# Substitutions in a minibinder against a universal stress protein

The target, a universal stress protein: MFKHILIPTDGSPLAQIAIDQGFALAREAGAKVTVVTVSEPFHVIASDVEDIAAIAEEEFHRCEEAEHLLRDTQAHAAAMGLDCEALLARAGRPDEAIIEIADKSGCDLIAMASHRHRRFVELLLGSVTAKVLKNSKIPVLVYRQ

The starting 64-residue minibinder: MSEEEMLEAIEEGADDYEFESDEAYEKALKTSKDLVRLLSKQGSIKGIDVYVNKYGNAFLIVDL

Folding the sequences together gives this model.
Amino acid sequence: MFKHILIPTDGSPLAQIAIDQGFALAREAGAKVTVVTVSEPFHVIASDVEDIAAIAEEEFHRCEEAEHLLRDTQAHAAAMGLDCEALLARAGRPDEAIIEIADKSGCDLIAMASHRHRRFVELLLGSVTAKVLKNSKIPVLVYRQ
Amino acid sequence: MSEEEMLEAIEEGADDYEFESDEAYEKALKTSKDLVRLLSKQGSIKGIDVYVNKYGNAFLIVDL
Repeated sequence: MFKHILIPTDGSPLAQIAIDQGFALAREAGAKVTVVTVSEPFHVIASDVEDIAAIAEEEFHRCEEAEHLLRDTQAHAAAMGLDCEALLARAGRPDEAIIEIADKSGCDLIAMASHRHRRFVELLLGSVTAKVLKNSKIPVLVYRQ
Repeated sequence: MSEEEMLEAIEEGADDYEFESDEAYEKALKTSKDLVRLLSKQGSIKGIDVYVNKYGNAFLIVDL
């Protein structure tokens, strides 16, 4: 039975589905959870001080927003009686970061969400979700809406 | 979907994949069944698909 579930979140309504469903699953299993937000680094091409300052201000704002999201998510888990750890990761490839954090934290399940594509044209999953499914060495549960 | 319906779908889905060994098949099936039993207690599952990756692990995609 599962003991430690990783749930990635970016604060979107889609990610909230994974949080709500994954927390319910964790409570049923008696599992603890790790919630992770992956922030992609800025690509800095600026050559003057004003551009560098603007980029730094945006970076601070994004980190502040991510911390607020994680704090709110931990409060949600606590209200349900869950043991929840929250991590902010900086990585250019979110799928690789998710898999690495799951391994290092000792997670035995990754829970994610995906939209169902209207046209049925190609991959029915989001790019990050598809890459996690392809490359994960632990089970992945995808809530598709 | 009932738990029984989800378990049946899992078994049918897993049989569509070629596993490297009987042990790999049984592991994938056990993992999928453990998840189904937890999911059945949450309710509101409209469909379930099994996906198998390059490591031979079965993963579940559930429709809400």

The binder's second strand paired with the target's last strand, Val140 to Arg144. Its second helix covered a largely hydrophobic patch around target Phe2, Leu25 and Leu109, while the turn between its strands met target residues 133 to 137. All structures here were computed, and every verdict on binding came from prediction rather than measurement.

## Asn53Gln, Lys54Gly and Val62Leu

With glutamine in place of Asn53, glycine in place of Lys54 and leucine in place of Val62, this mutant was predicted to underperform the start. Hydrogen bonds to target Leu133, Asn135 and Ser136 disappeared. Leu62 kept valine's contacts, so the turn was the likelier source of trouble.

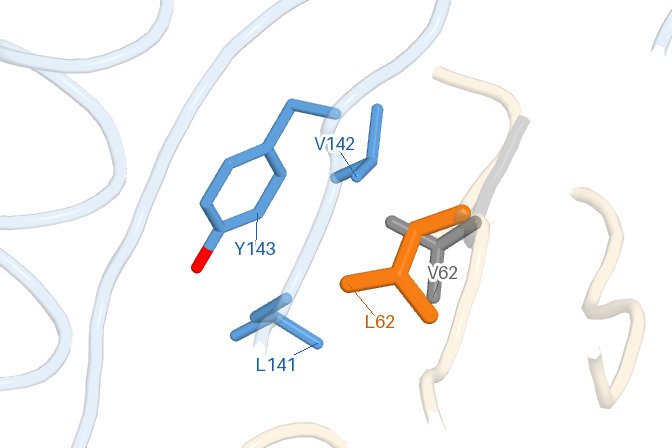
Leucine in place of Val62 beside target Leu141 and Tyr143, with the old side chain gray, the new orange and target residues blue. Here and below, any dashes link polar atoms that lie close in one sampled model; the text follows the consensus of the predictions, so the two can differ.

## Phe59Gln

Glutamine in place of Phe59 was expected to come out ahead of the start. The ring had rested against target Leu133 and Ile138 to Val140. Glutamine kept most of that packing and added hydrogen bonds to the backbone of target Leu133 and Val140, suggesting that this greasy-looking spot had polar groups to satisfy. This mutant became the current lead.

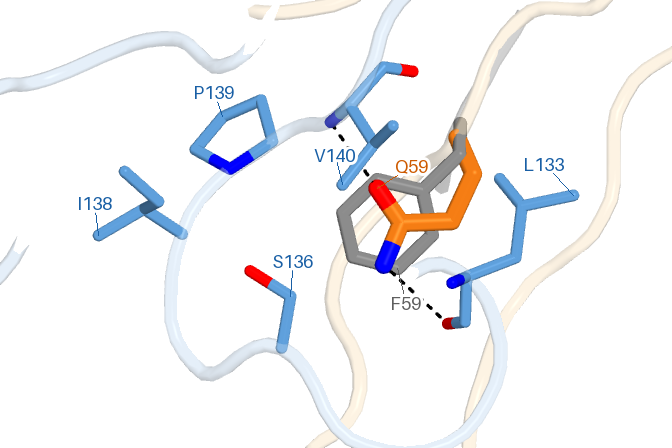
Glutamine in place of Phe59, near target Leu133, Pro139 and Val140.

## Ile10Val

Next to the current lead, the mutant with valine in place of Ile10 was predicted to bind about equally well. Neither side chain, on the first helix, made lasting contact with the target.

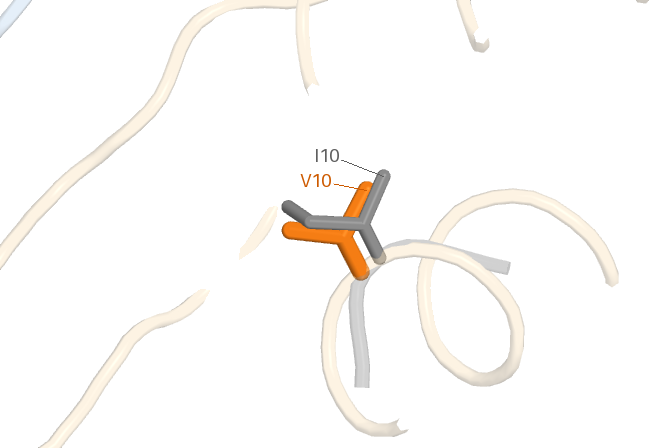
Valine in place of Ile10, with no target residue close enough to show.

## Asn53Gly, Gln59Phe and Leu64Ala

Glycine in place of Asn53, phenylalanine in place of Gln59 and alanine in place of Leu64 badly underperformed the current lead in prediction. Positions 53 and 59 lost their hydrogen bonds to the target backbone. The terminal alanine also gave up packing against target Gln21 and Tyr143 and backbone pairing with Arg144.

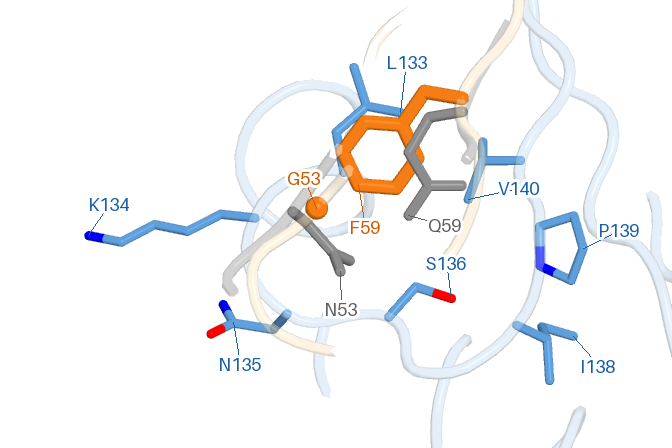
Phenylalanine in place of Gln59 and glycine in place of Asn53, near target Leu133, Ser136 and Val140.

## Lys41Ile, Tyr55Phe and Asp63Ser

Isoleucine in place of Lys41, phenylalanine in place of Tyr55 and serine in place of Asp63 were expected to finish level with the current lead. Salt bridges to target Glu28, Arg116 and Arg144 were lost, though Ser63 hydrogen-bonded to the last. Phe55 preserved tyrosine's packing along the target loop.

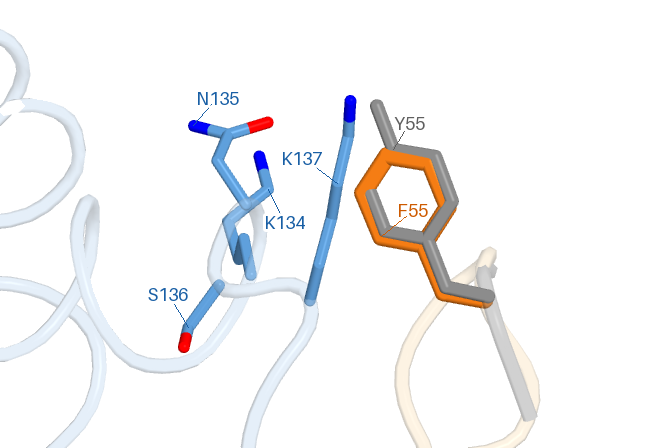
Phenylalanine in place of Tyr55, beside target Asn135 to Lys137.

## Asn57Ser

Serine in place of Asn57 left predicted binding about where the current lead had it. At the start of the second strand, hydrogen bonds to the backbone of target Ser136 and Lys137 gave way to one with Ile138, apparently an even trade.

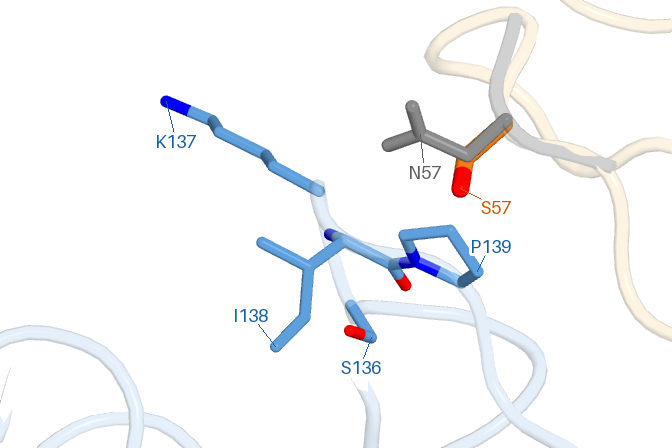
Serine in place of Asn57, beside target Ser136 to Pro139.

## Lys54Asp, Leu60Ile and Asp63Tyr

Aspartate in place of Lys54, isoleucine in place of Leu60 and tyrosine in place of Asp63 were predicted to fall far short of the current lead. Ile60 kept the strand pairing, but the turn lost its hydrogen bond to target Asn135. The salt bridges from binder positions 49 and 63 to the target's arginines vanished together.

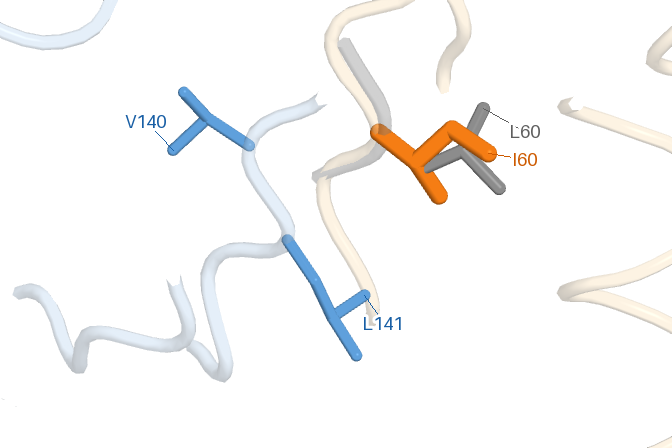
Isoleucine in place of Leu60, beside target Val140 and Leu141.

## Gln42Thr, Gly43Ala and Asp49Glu

Threonine in place of Gln42, alanine in place of Gly43 and glutamate in place of Asp49 were expected to beat the current lead. At the helix end, Thr42 kept contact with target Ala24 and exchanged Leu25 for Glu28. Ala43 grazed target Gln21, and Glu49 retained the salt bridge to target Arg144. These small shifts did not explain the gain, but all three substitutions were carried forward.

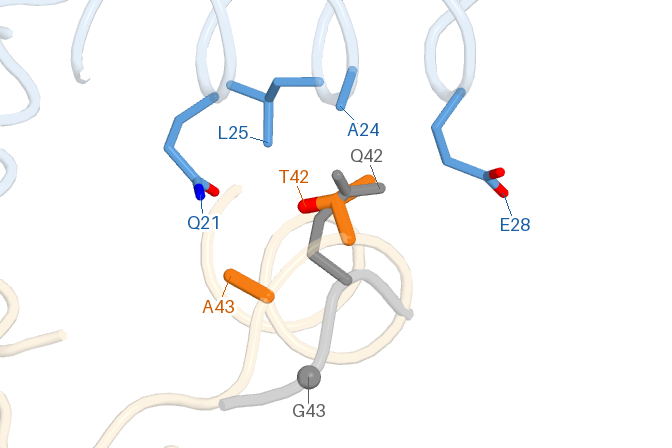
Threonine in place of Gln42 and alanine in place of Gly43, near target Gln21, Ala24 and Glu28.

## Leu38Ile

Compared with the current lead, the mutant with isoleucine in place of Leu38 was modelled as binding equally well. Both isomers reached from the helix to target Phe2, Leu25, Glu28 and Ala29.

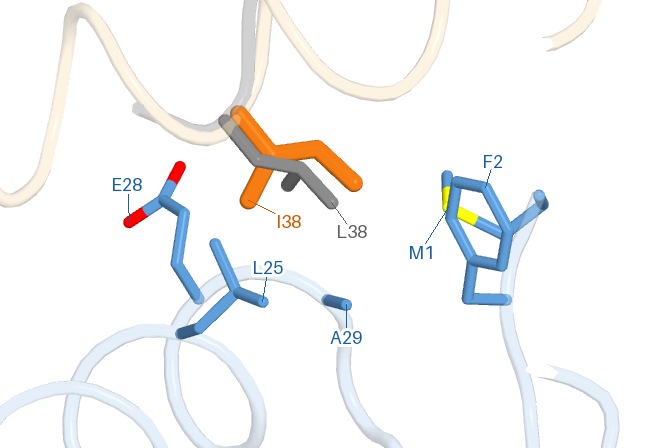
Isoleucine in place of Leu38, among target Phe2, Leu25, Glu28 and Ala29.

## Glu49Ala, Asn57Gln and Val62Leu

Alanine in place of Glu49, glutamine in place of Asn57 and leucine in place of Val62 matched the current lead in prediction. Position 49 lost its salt bridge to target Arg144, and Gln57 packed along the target loop without hydrogen bonding. Leu62 preserved the strand pairing, and new packing elsewhere may have compensated.

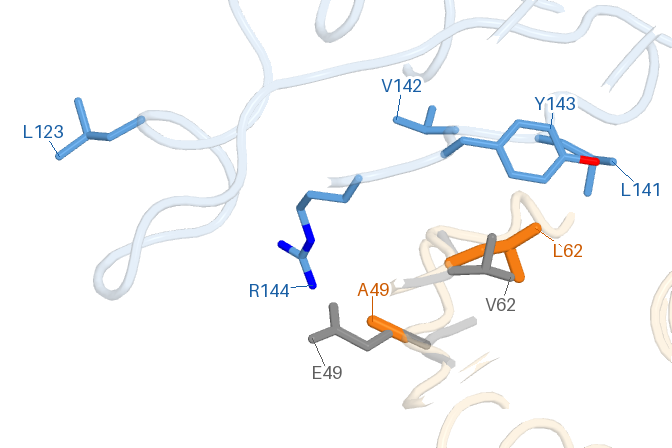
Leucine in place of Val62 and alanine in place of Glu49, near target Leu141 to Arg144.

## Asp63Ala

Alanine in place of Asp63 was expected to come out level with the current lead. It removed salt bridges to target Arg116 and Arg144, which therefore looked dispensable, at least with binder Glu49 present.

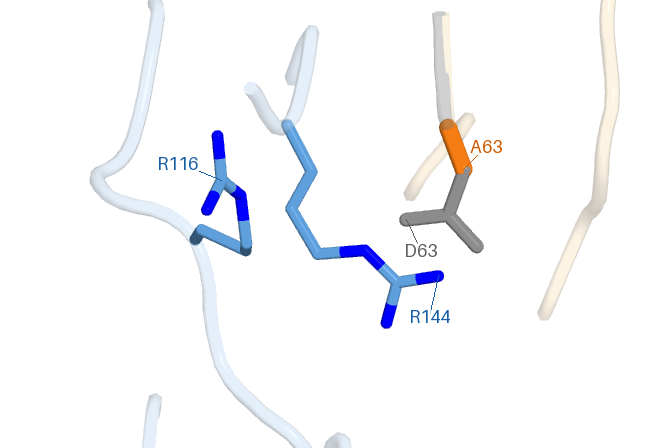
Alanine in place of Asp63, near target Arg116 and Arg144.

## Leu39Met, Asn53Glu and Gln59Asn

Methionine in place of Leu39, glutamate in place of Asn53 and asparagine in place of Gln59 gave predicted binding similar to the current lead's. Met39 touched less of the hydrophobic patch and Glu53 lost its position's hydrogen bonds, while Asn59 still bonded to the backbone of target Val140. The contacts did not show why the losses were tolerated.

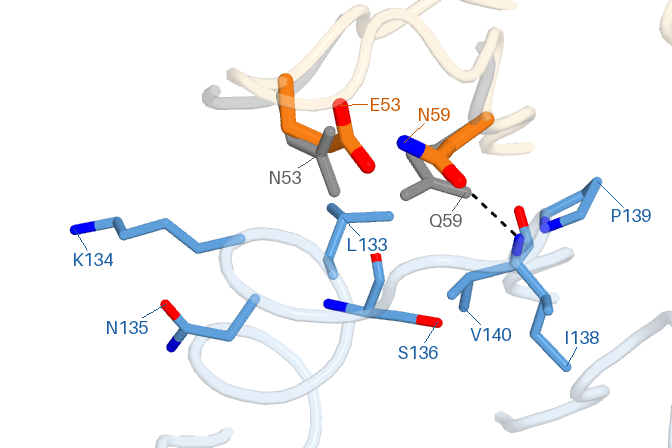
Asparagine in place of Gln59 and glutamate in place of Asn53, near target Leu133, Lys134 and Val140.

## Leu35Arg, Val62Tyr and Leu64Val

Arginine in place of Leu35, tyrosine in place of Val62 and valine in place of Leu64 were computed to underperform the current lead by a wide margin. Strand pairing survived and Arg35 gained contacts, though Val64 no longer reached target Gln21. Placing both a charge and a bulky ring against target Leu141 may have been costly.

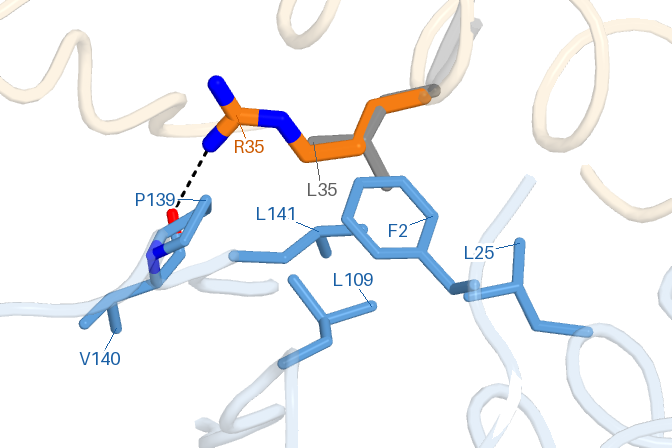
Arginine in place of Leu35, among target Phe2, Leu109 and Leu141.

## Asn53Leu, Tyr55Asp and Gln59Ile

Leucine in place of Asn53, aspartate in place of Tyr55 and isoleucine in place of Gln59 were expected to finish behind the current lead. Positions 53 and 55 let go of the target loop. Ile59 still touched target Leu133, but its hydrocarbon side chain could not replace glutamine's hydrogen bonds.

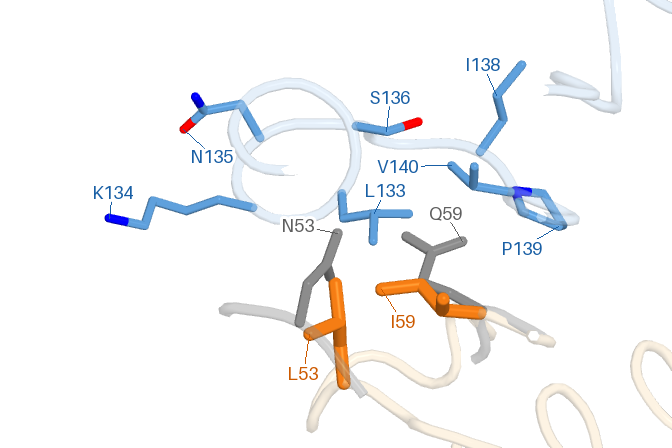
Isoleucine in place of Gln59 and leucine in place of Asn53, near target Leu133, Ser136 and Val140.

## Ile61Leu

Next to the current lead, leucine in place of Ile61 made little difference to predicted binding. This strand residue lost contact with target Leu133 but stayed against Val142 and Arg144.

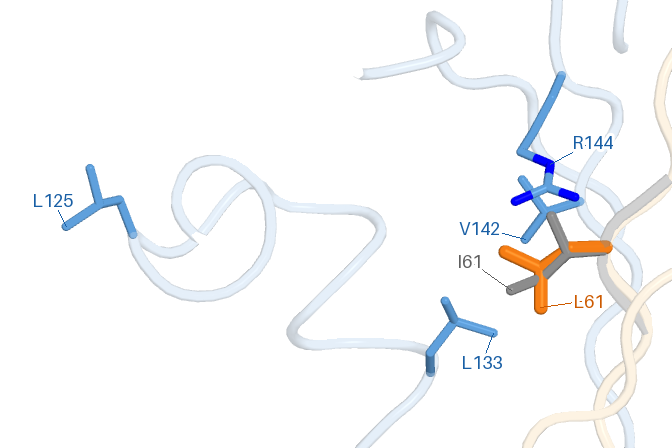
Leucine in place of Ile61, near target Leu133, Val142 and Arg144.

## Lys41Asp, Ala43Leu and Glu49Arg

Aspartate in place of Lys41, leucine in place of Ala43 and arginine in place of Glu49 stood far below the current lead in prediction. Salt bridges became like-charge pairs, with Asp41 beside target Glu28 and Arg49 beside target Arg144. Neutral residues had been tolerated at both positions, so repulsion was a plausible cause. Leu43 also took over binder Leu64's contact with target Gln21.

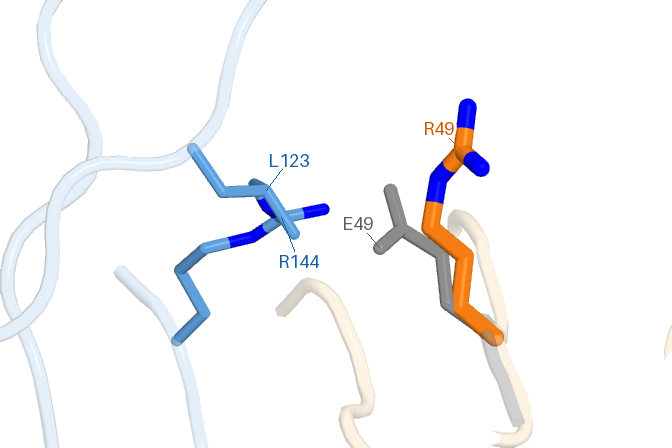
Arginine in place of Glu49, near target Leu123 and Arg144.

## Thr31Ile, Leu35Ile and Gln59Arg

Isoleucine in place of both Thr31 and Leu35, with arginine in place of Gln59, was expected to trail the current lead. Both helix positions still touched target Phe2. Arg59 hydrogen-bonded along the target loop but no longer to Val140, and binder Lys54 and Asn57 lost bonds of their own, perhaps through crowding.

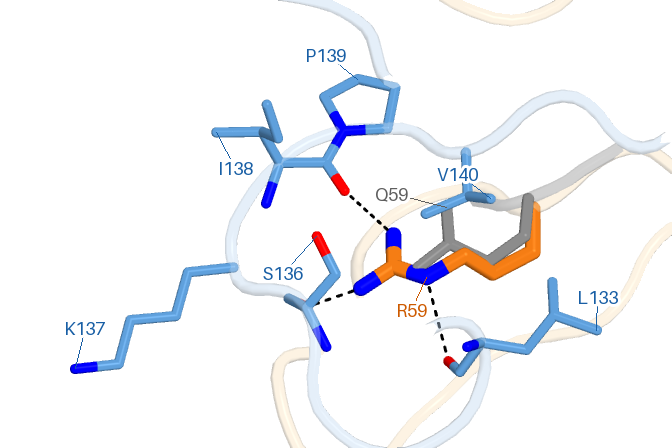
Arginine in place of Gln59, near target Leu133, Ser136 and Ile138.

## Leu35Gln, Asn57Ser and Gln59Ser

With glutamine in place of Leu35 and serine in place of both Asn57 and Gln59, the mutant was predicted to bind better than the current lead. Gln35 packed against target Phe2 and Leu109 as leucine had, while Ser57 and Ser59 bonded to the backbone of target Ile138 and Val140, respectively. Ser57 alone had earlier been neutral, and the source of the gain remained unclear. All three substitutions were kept.

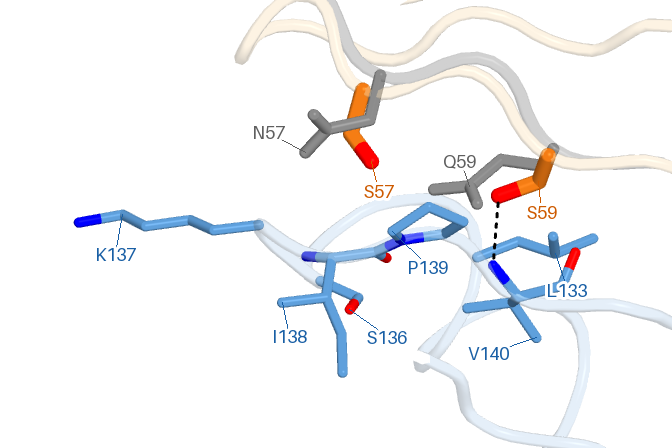
Serine in place of both Gln59 and Asn57, beside target Lys137 to Val140.

## Leu39Met, Ala58His and Leu60Met

Methionine in place of both Leu39 and Leu60, with histidine in place of Ala58, was predicted to underperform the current lead severely. Met39 lost target Leu25 and Tyr143, though that had been tolerated before. His58 only brushed the target and Met60 kept the strand pairing. Extra bulk on the strand may have hurt, but the contacts left this unresolved.

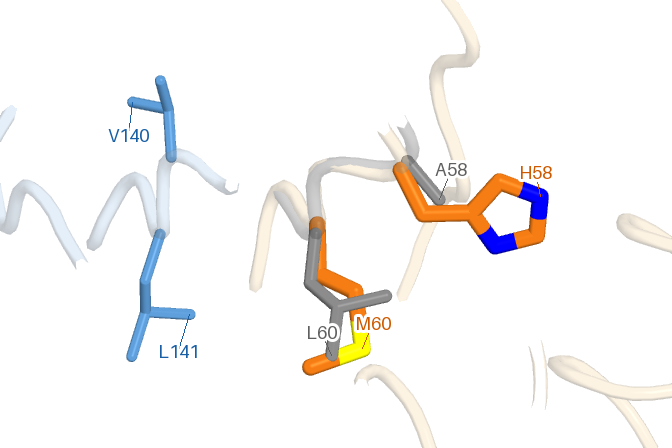
Methionine in place of Leu60 and histidine in place of Ala58, beside target Val140 and Leu141.

## The final design and what the target favored

The best design overall: MSEEEMLEAIEEGADDYEFESDEAYEKALKTSKDQVRLLSKTASIKGIEVYVNKYGSASLIVDL

It carried Gln35, Thr42, Ala43, Glu49, Ser57 and Ser59, and was predicted to bind far better than the start, with a confidently modelled interface.

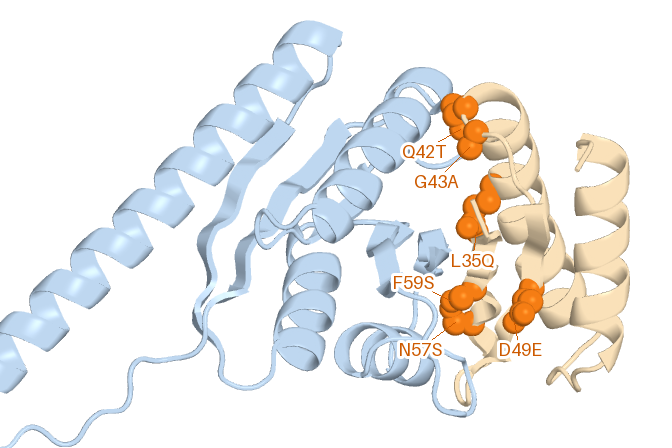
The final complex, with the target pale blue, the binder pale orange and side chains that differ from the start as orange spheres.

The predictions favored a binder strand paired with target Val140 to Arg144 through positions 60, 62 and 64, with medium-sized aliphatic side chains there and at 61. On the helix, hydrophobic residues at 38 and 39 covered target Leu25 and Leu141, while 35 accepted leucine or glutamine.

The clearest preference was at binder position 59, for a neutral polar side chain able to hydrogen-bond to the backbone of target Val140. Nearby, the best designs held the target loop with Asn53, Lys54, an aromatic ring at 55 and asparagine or serine at 57.

Individual salt bridges appeared expendable. The predictions disfavored like charges facing target Glu28 and Arg144, arginine at binder position 35 or 59, bulkier residues at 58 and 60, a ring at 62, trimming Leu64, and stripping the turn's hydrogen bonds. Those warnings all came from combined substitutions, so none could be pinned on a single residue.